An exposed tyrosine marks one face of archaeal translation initiation factor IF-5A, the target here. A nanobody is modelled against this ring and the strands around it.

Target sequence: MPGTTRVEVRTLKVGRYVALDDNAYKILGMSKSKPGKHGGAKARIELEDIFTGQKKSHVSPVTDSINVPMIEKGSAIITHIDGGEVHAMDNKTYETLILPLDGMSLEAGGEILWMEAMGRYKIIRDH

Starting nanobody: QVQLQESGGGLVQAGGSLRLSCAASGNIDDFPIMGWYRQAPGKEREFVAAINIVGPTAYADSVKGRFTISRDNAKNTVYLQMNSLKPEDTAVYYCASLNSKYWGQGTQVTVSS

All structures are predicted, and each verdict on binding is computed from them rather than measured. Numbering runs sequentially along each chain and follows no antibody scheme.

At the start, the binder's CDR2 loop meets that tyrosine, Y94, while CDR1 reaches target I77 and M89. The framework and CDR3 gather around target T79. Each variant is compared with the parent sequence, the best design so far, and its swaps are kept only if it ranks higher.

Does the variant with P56->R and A58->E hold the target more tightly? In CDR2, P56 only grazes target M89 and Y94, and A58 grazes M89 and T96. Seemingly yes: predicted binding improves, and both swaps enter the parent sequence. R56 forms a salt bridge with target E95, while E58 hydrogen-bonds to target T79 and H87 and rests against H80. The longer side chains probably reach polar partners that the short ones miss, though their contributions cannot be separated.

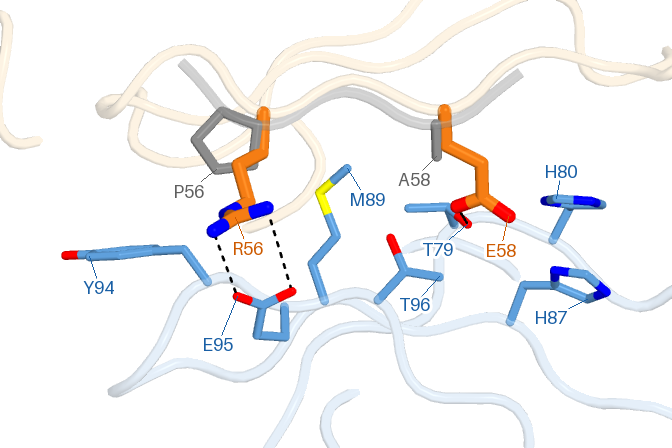
P56->R and A58->E near target T79, H80, H87 and E95, with old side chains gray, new ones orange and target residues blue. These views use one predicted model apiece and draw its polar contacts as dashes; some don't hold up in repeat predictions, and the text doesn't count them.

Are E58->D and K101->R likely to strengthen binding? E58 bonds to target T79 and H87, and K101 in CDR3 touches target G109. No, the predicted effect is neutral. D58 keeps the H87 bond and meets target T96 but loses T79 and H80, while R101 gains a salt bridge with target E107. Loss and gain may cancel.

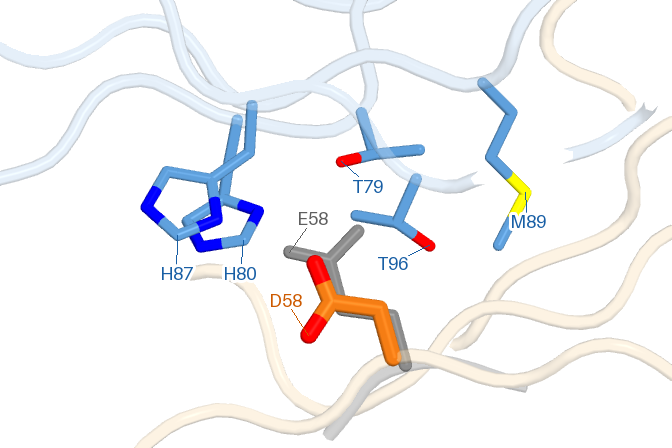
E58->D beside target T79, H80, H87 and T96.

Do L98->M and N99->L rate as positive, negative or null for affinity? In CDR3, L98 sits against target T79 and G109, while N99 skims I77 and N91. Negative, the prediction says. L99 gains contact with target I77, but M98 only brushes its neighbours, suggesting that branched leucine fills this spot better than flexible methionine.

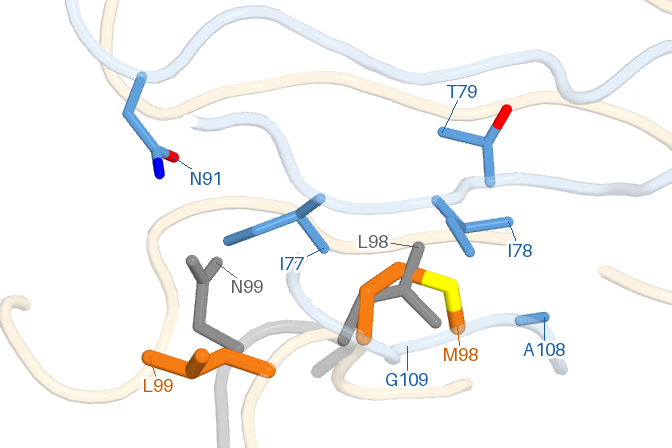
L98->M and N99->L beside target I77, T79 and G109.

After N52->D, how well does this binder bind? N52 in CDR2 touches target M89 and Y94 and hydrogen-bonds to the Y94 backbone. It is predicted to bind far less well. D52 keeps only the packing against Y94. Elsewhere, binder R56 gains a bond to the target T93 backbone, and binder K101 leaves target G109. A negative charge may be costly so close to nonpolar side chains and backbone.

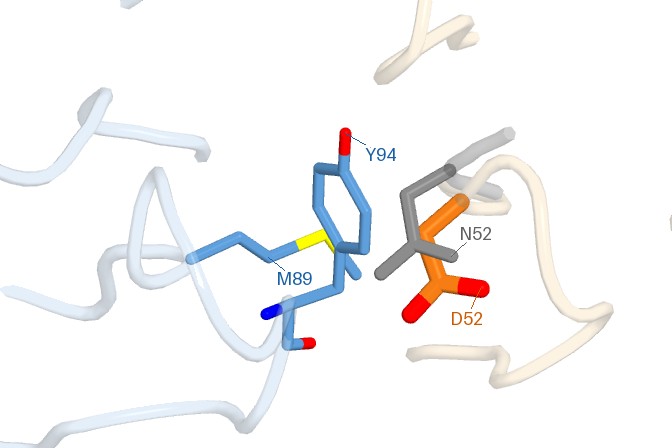
N52->D beside target M89 and Y94.

Does the variant with I53->T and L98->T grip more tightly? I53 in CDR2 leans on target Y94, and L98 on T79 and G109. Seemingly not; its predicted grip loosens greatly, and no reliable binding arrangement emerges. Making two hydrophobic contacts smaller and more polar plausibly removes too much support.

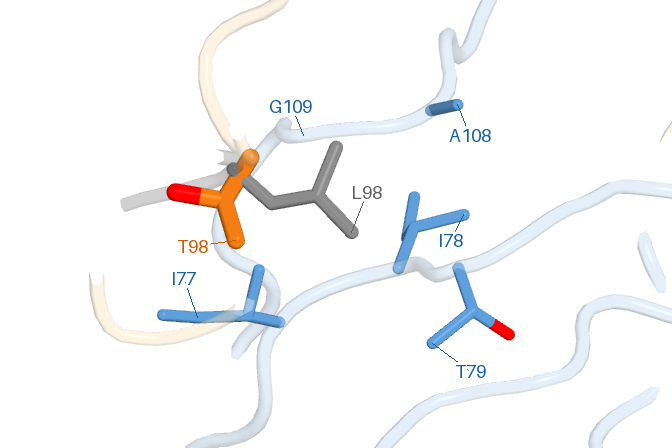
L98->T beside target T79, A108 and G109.

Are L98->N and K101->Q likely to strengthen binding? Both original CDR3 residues touch target G109, and L98 also covers T79. No, they are expected to weaken it severely. The binder cannot be placed with confidence, so its new contacts are unknown, but polar asparagine may be a poor substitute for leucine's hydrocarbon surface.

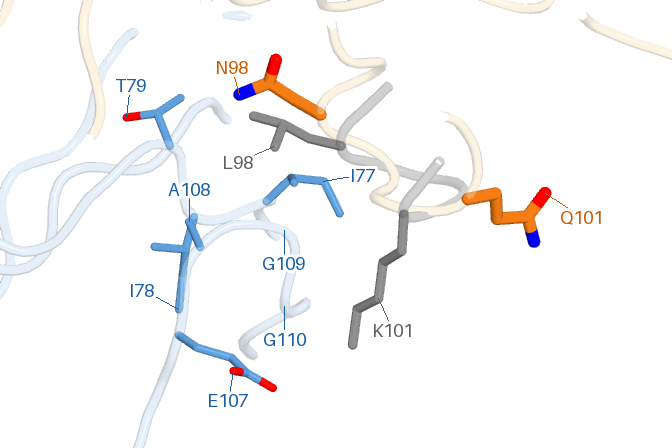
L98->N and K101->Q beside target T79, E107 and G109.

Are N52->L and K101->Y positive, negative or null for affinity? N52 contacts target M89 and bonds to the Y94 backbone, while K101 meets target G109. Strongly negative, by prediction. With no dependable model of the complex, contacts cannot explain the drop, although either new side chain might fit awkwardly.

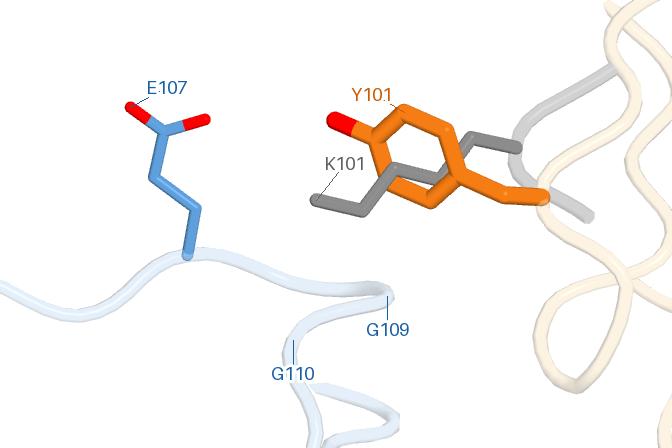
K101->Y beside target E107, G109 and G110.

After I33->R and L98->F, how well does the nanobody bind? I33 in CDR1 lies on target I77 and M89, and L98 on T79 and G109. Far less well, the computation suggests, and its position becomes uncertain. A charge on a hydrophobic patch, a rigid ring in leucine's place, or both could be responsible.

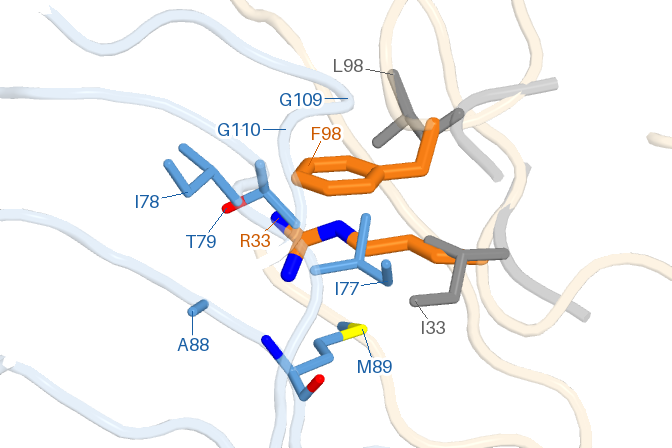
I33->R and L98->F, laid onto the parent's pose, near target I77, T79, M89 and G109.

Does the variant with I28->P and P32->K hold on more tightly? Neither original CDR1 residue makes steady contact with the target. Seemingly yes: modelled binding improves, and both swaps join the parent sequence. P28 still has no steady partner, K32 just brushes target Y94, and binder K101 loses target G109. These contacts do not explain the gain; relocating a proline may favor a useful loop shape.

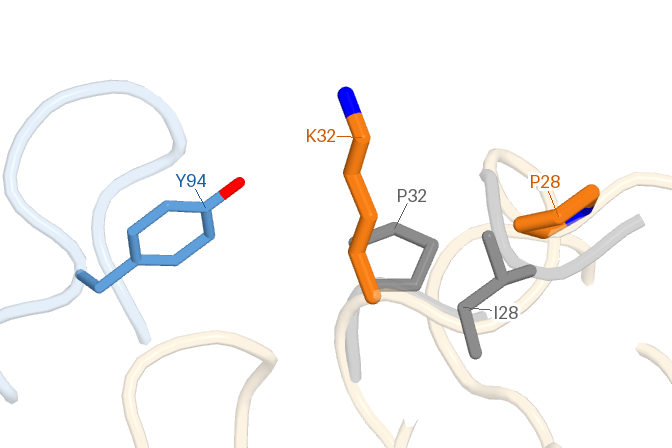
I28->P and P32->K with target Y94.

Are K32->H and L98->Y likely to strengthen binding? K32 grazes target Y94, while L98 now nestles against target T79, A108 and G109. No, a large weakening is predicted. H32 stays marginal, and Y98 loses G109. Binder K101 regains that glycine, but framework Y37 loses target A108, suggesting that the added ring disturbs neighbouring packing.

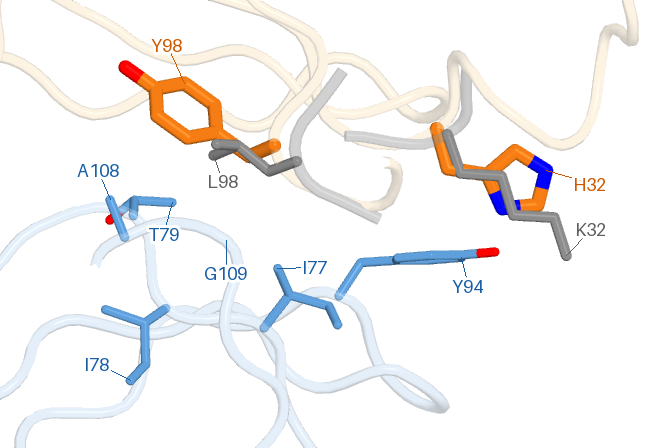
K32->H and L98->Y beside target T79, Y94, A108 and G109.

How do I53->W and V54->F rate for affinity: positive, negative or null? Both original CDR2 residues rest on target Y94. Negative, as modelled. F54 keeps that contact, but W53 finds no steady partner, and binder N52 loses target M89. Two large aromatics may be more than the space around the tyrosine accommodates.

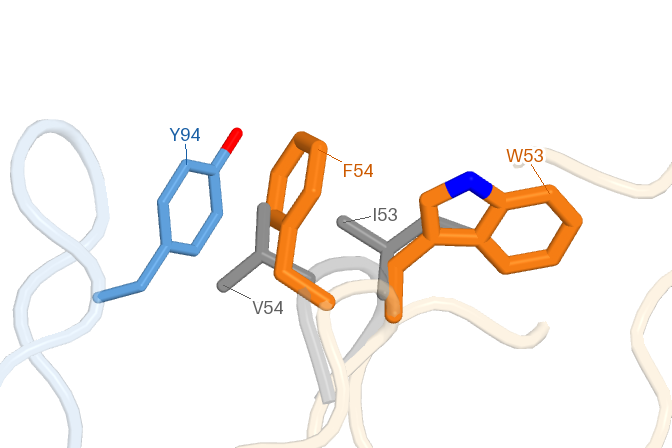
I53->W and V54->F beside target Y94.

After L98->W and N99->Y, how well does this binder bind? L98 contacts target T79, A108 and G109, while N99 hardly reaches I77. Much less well than before, by prediction. Yet both new rings touch target I77, W98 keeps T79 and G109 and bonds to the I78 and T79 backbone, and binder K101 regains target G109. The added contacts do not explain the loss; fitting such bulk may strain CDR3.

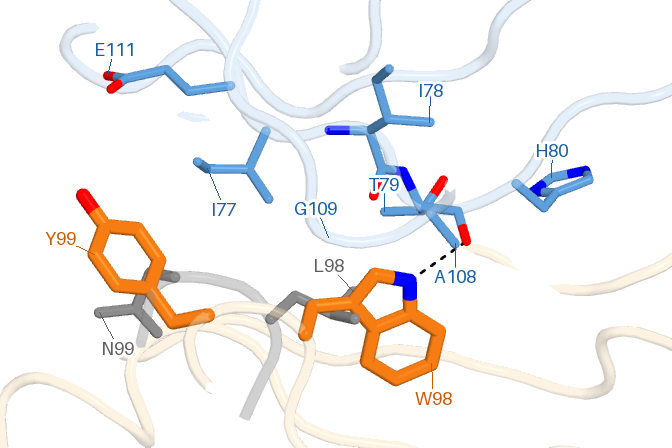
L98->W and N99->Y beside target I77, I78, T79 and G109.

Does the D30->S variant hold the target more tightly? D30 in CDR1 has no lasting target contact. Seemingly not; its predicted grip stays similar. S30 has none either, so the charge here probably matters little to the interface.

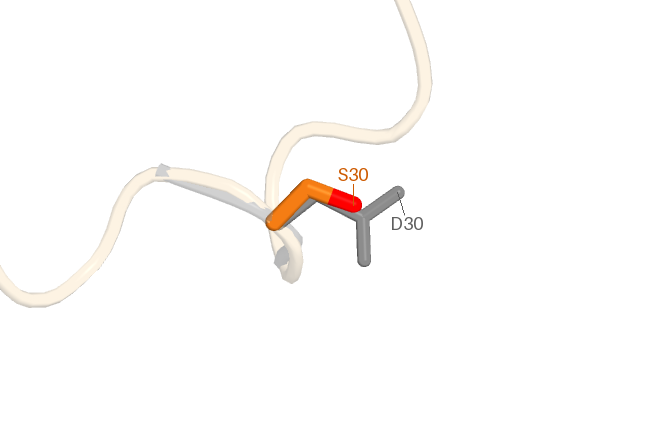
D30->S, with no target residue close enough to draw.

Are I33->F and L98->M likely to strengthen binding? I33 covers target I77 and M89, and L98 covers T79, A108 and G109. No, they are predicted to weaken it. F33 extends its reach to target N91 and Y94, but M98 retains only T79. Poorer packing at 98 may outweigh anything the ring adds, in keeping with the earlier methionine variant.

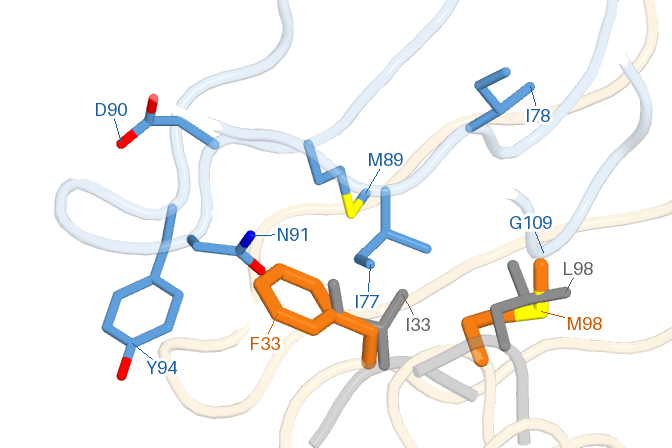
I33->F and L98->M beside target I77, M89, N91, Y94 and G109.

Are I33->G and R56->G positive, negative or null for affinity? I33 presses on target I77 and M89, and R56 lies along target E95. The computed effect is negative. G33 scarcely reaches M89, and G56 has no steady contact. Binder A50, V54 and L98 also lose target T79, Y94 and G109, respectively, so removing two side chains seems to loosen the wider interface.

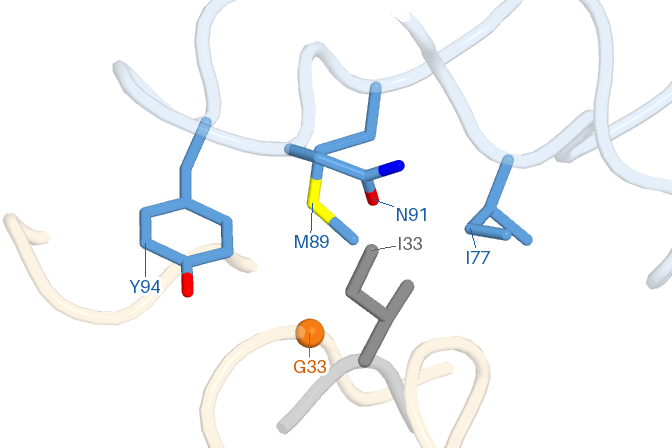
I33->G beside target I77 and M89.

After I53->V, how well does the nanobody bind? I53 sits against target Y94. About as well as before, the prediction suggests. V53 still meets the ring, so a slightly smaller branched side chain appears sufficient.

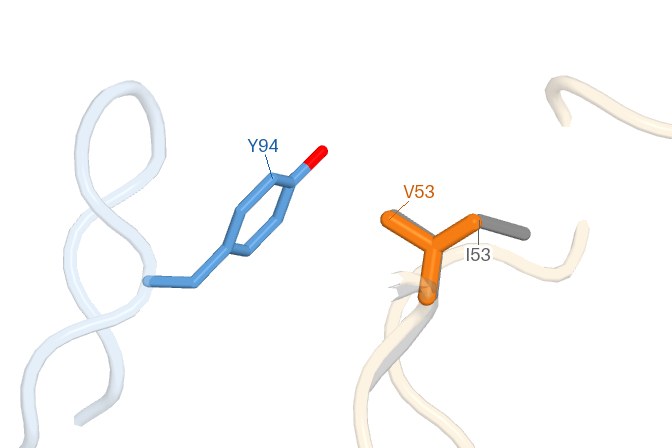
I53->V beside target Y94.

Does the R56->H variant grip more tightly? R56 rests against target E95. Seemingly not; its modelled grip is much the same. H56 preserves that contact and hydrogen-bonds to the target Y94 backbone, which may make up for losing arginine's charge.

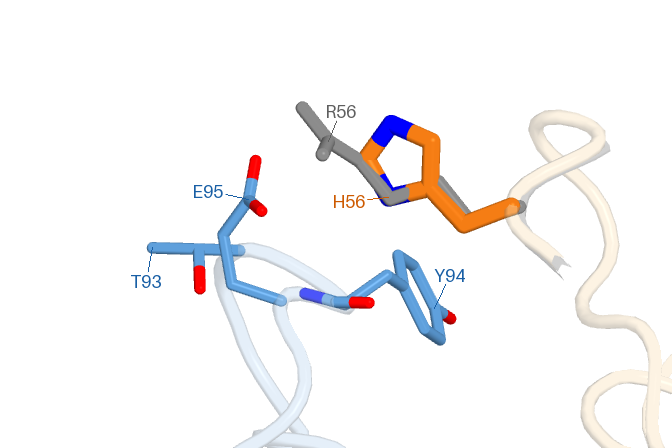
R56->H beside target T93, Y94 and E95.

Is I33->V likely to strengthen binding? I33 occupies the patch formed by target I77 and M89. No, it is expected to be neutral. V33 only lightly touches target T79 and M89, suggesting that this position tolerates some loss of packing.

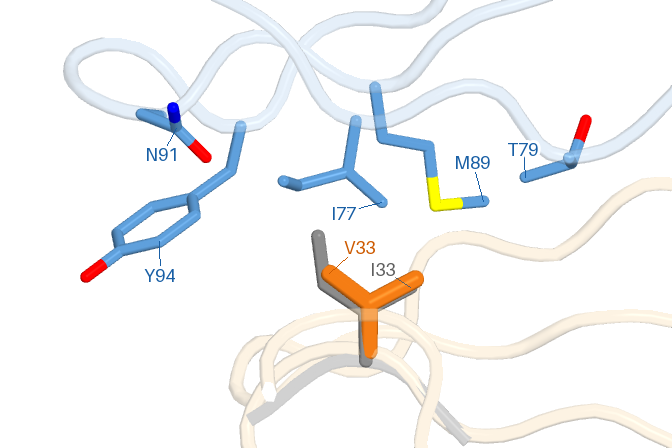
I33->V beside target I77, T79 and M89.

Does N52->S rate as positive, negative or null for affinity? N52 touches target M89 and Y94 and bonds to the Y94 backbone. Positive, by prediction, and the swap enters the parent sequence. S52 keeps only the packing against Y94, but binder I33 now reaches that ring, R56 bonds to the target T93 backbone, and K101 returns to target G109. A small, neutral residue may let its neighbours settle closer. Aspartate gives up the same contacts yet fares far worse, which points to its charge as the problem.

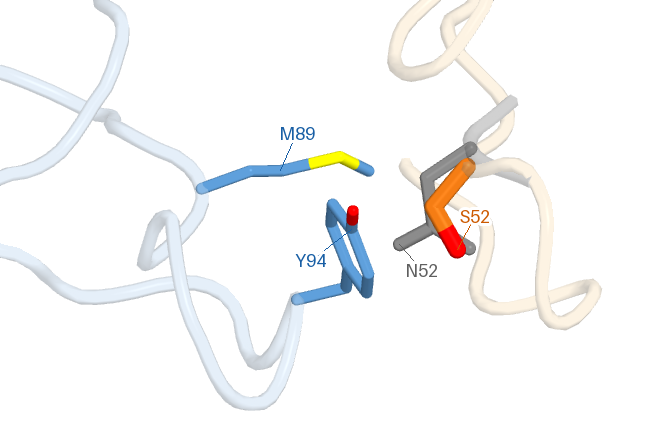
N52->S beside target M89 and Y94.

The best design carries I28->P, P32->K, N52->S, P56->R and A58->E. It is predicted to bind far better than the start, with a confidently modelled interface.

Final sequence: QVQLQESGGGLVQAGGSLRLSCAASGNPDDFKIMGWYRQAPGKEREFVAAISIVGRTEYADSVKGRFTISRDNAKNTVYLQMNSLKPEDTAVYYCASLNSKYWGQGTQVTVSS

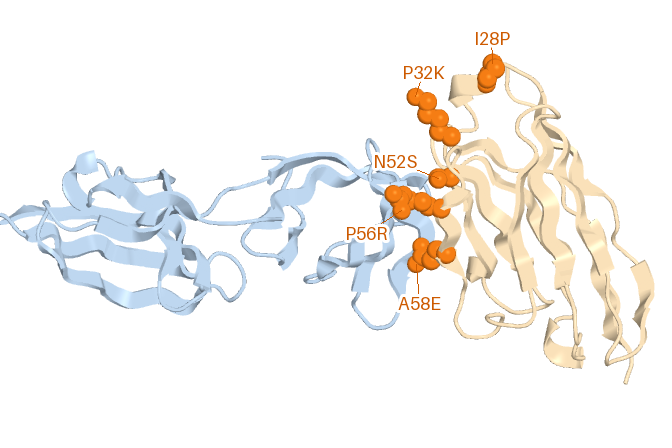
The final complex, with the target pale blue, the binder pale orange and side chains that differ from the start as orange spheres.

The predictions favor a binder that surrounds target Y94 with compact side chains: serine at 52 and branched hydrophobic residues at 53 and 54. Isoleucine at 33 links that ring to target I77 and M89, and valine is tolerated there. Polar partners suit the neighbouring surface, with arginine or histidine at 56 facing target E95, and glutamate at 58 facing target T79 and H87. Binder P28 and K32 are favored as a pair, for uncertain reasons.

Around target T79, the modelled interface rests on framework Y37 and F47, neither of which is varied, and on leucine at 98. Every variant replacing that leucine ranks lower, though each also carries a second swap. The predictions therefore favor keeping L98 and avoiding a negative charge at 52, paired large aromatics at 53 and 54, and glycines at both 33 and 56.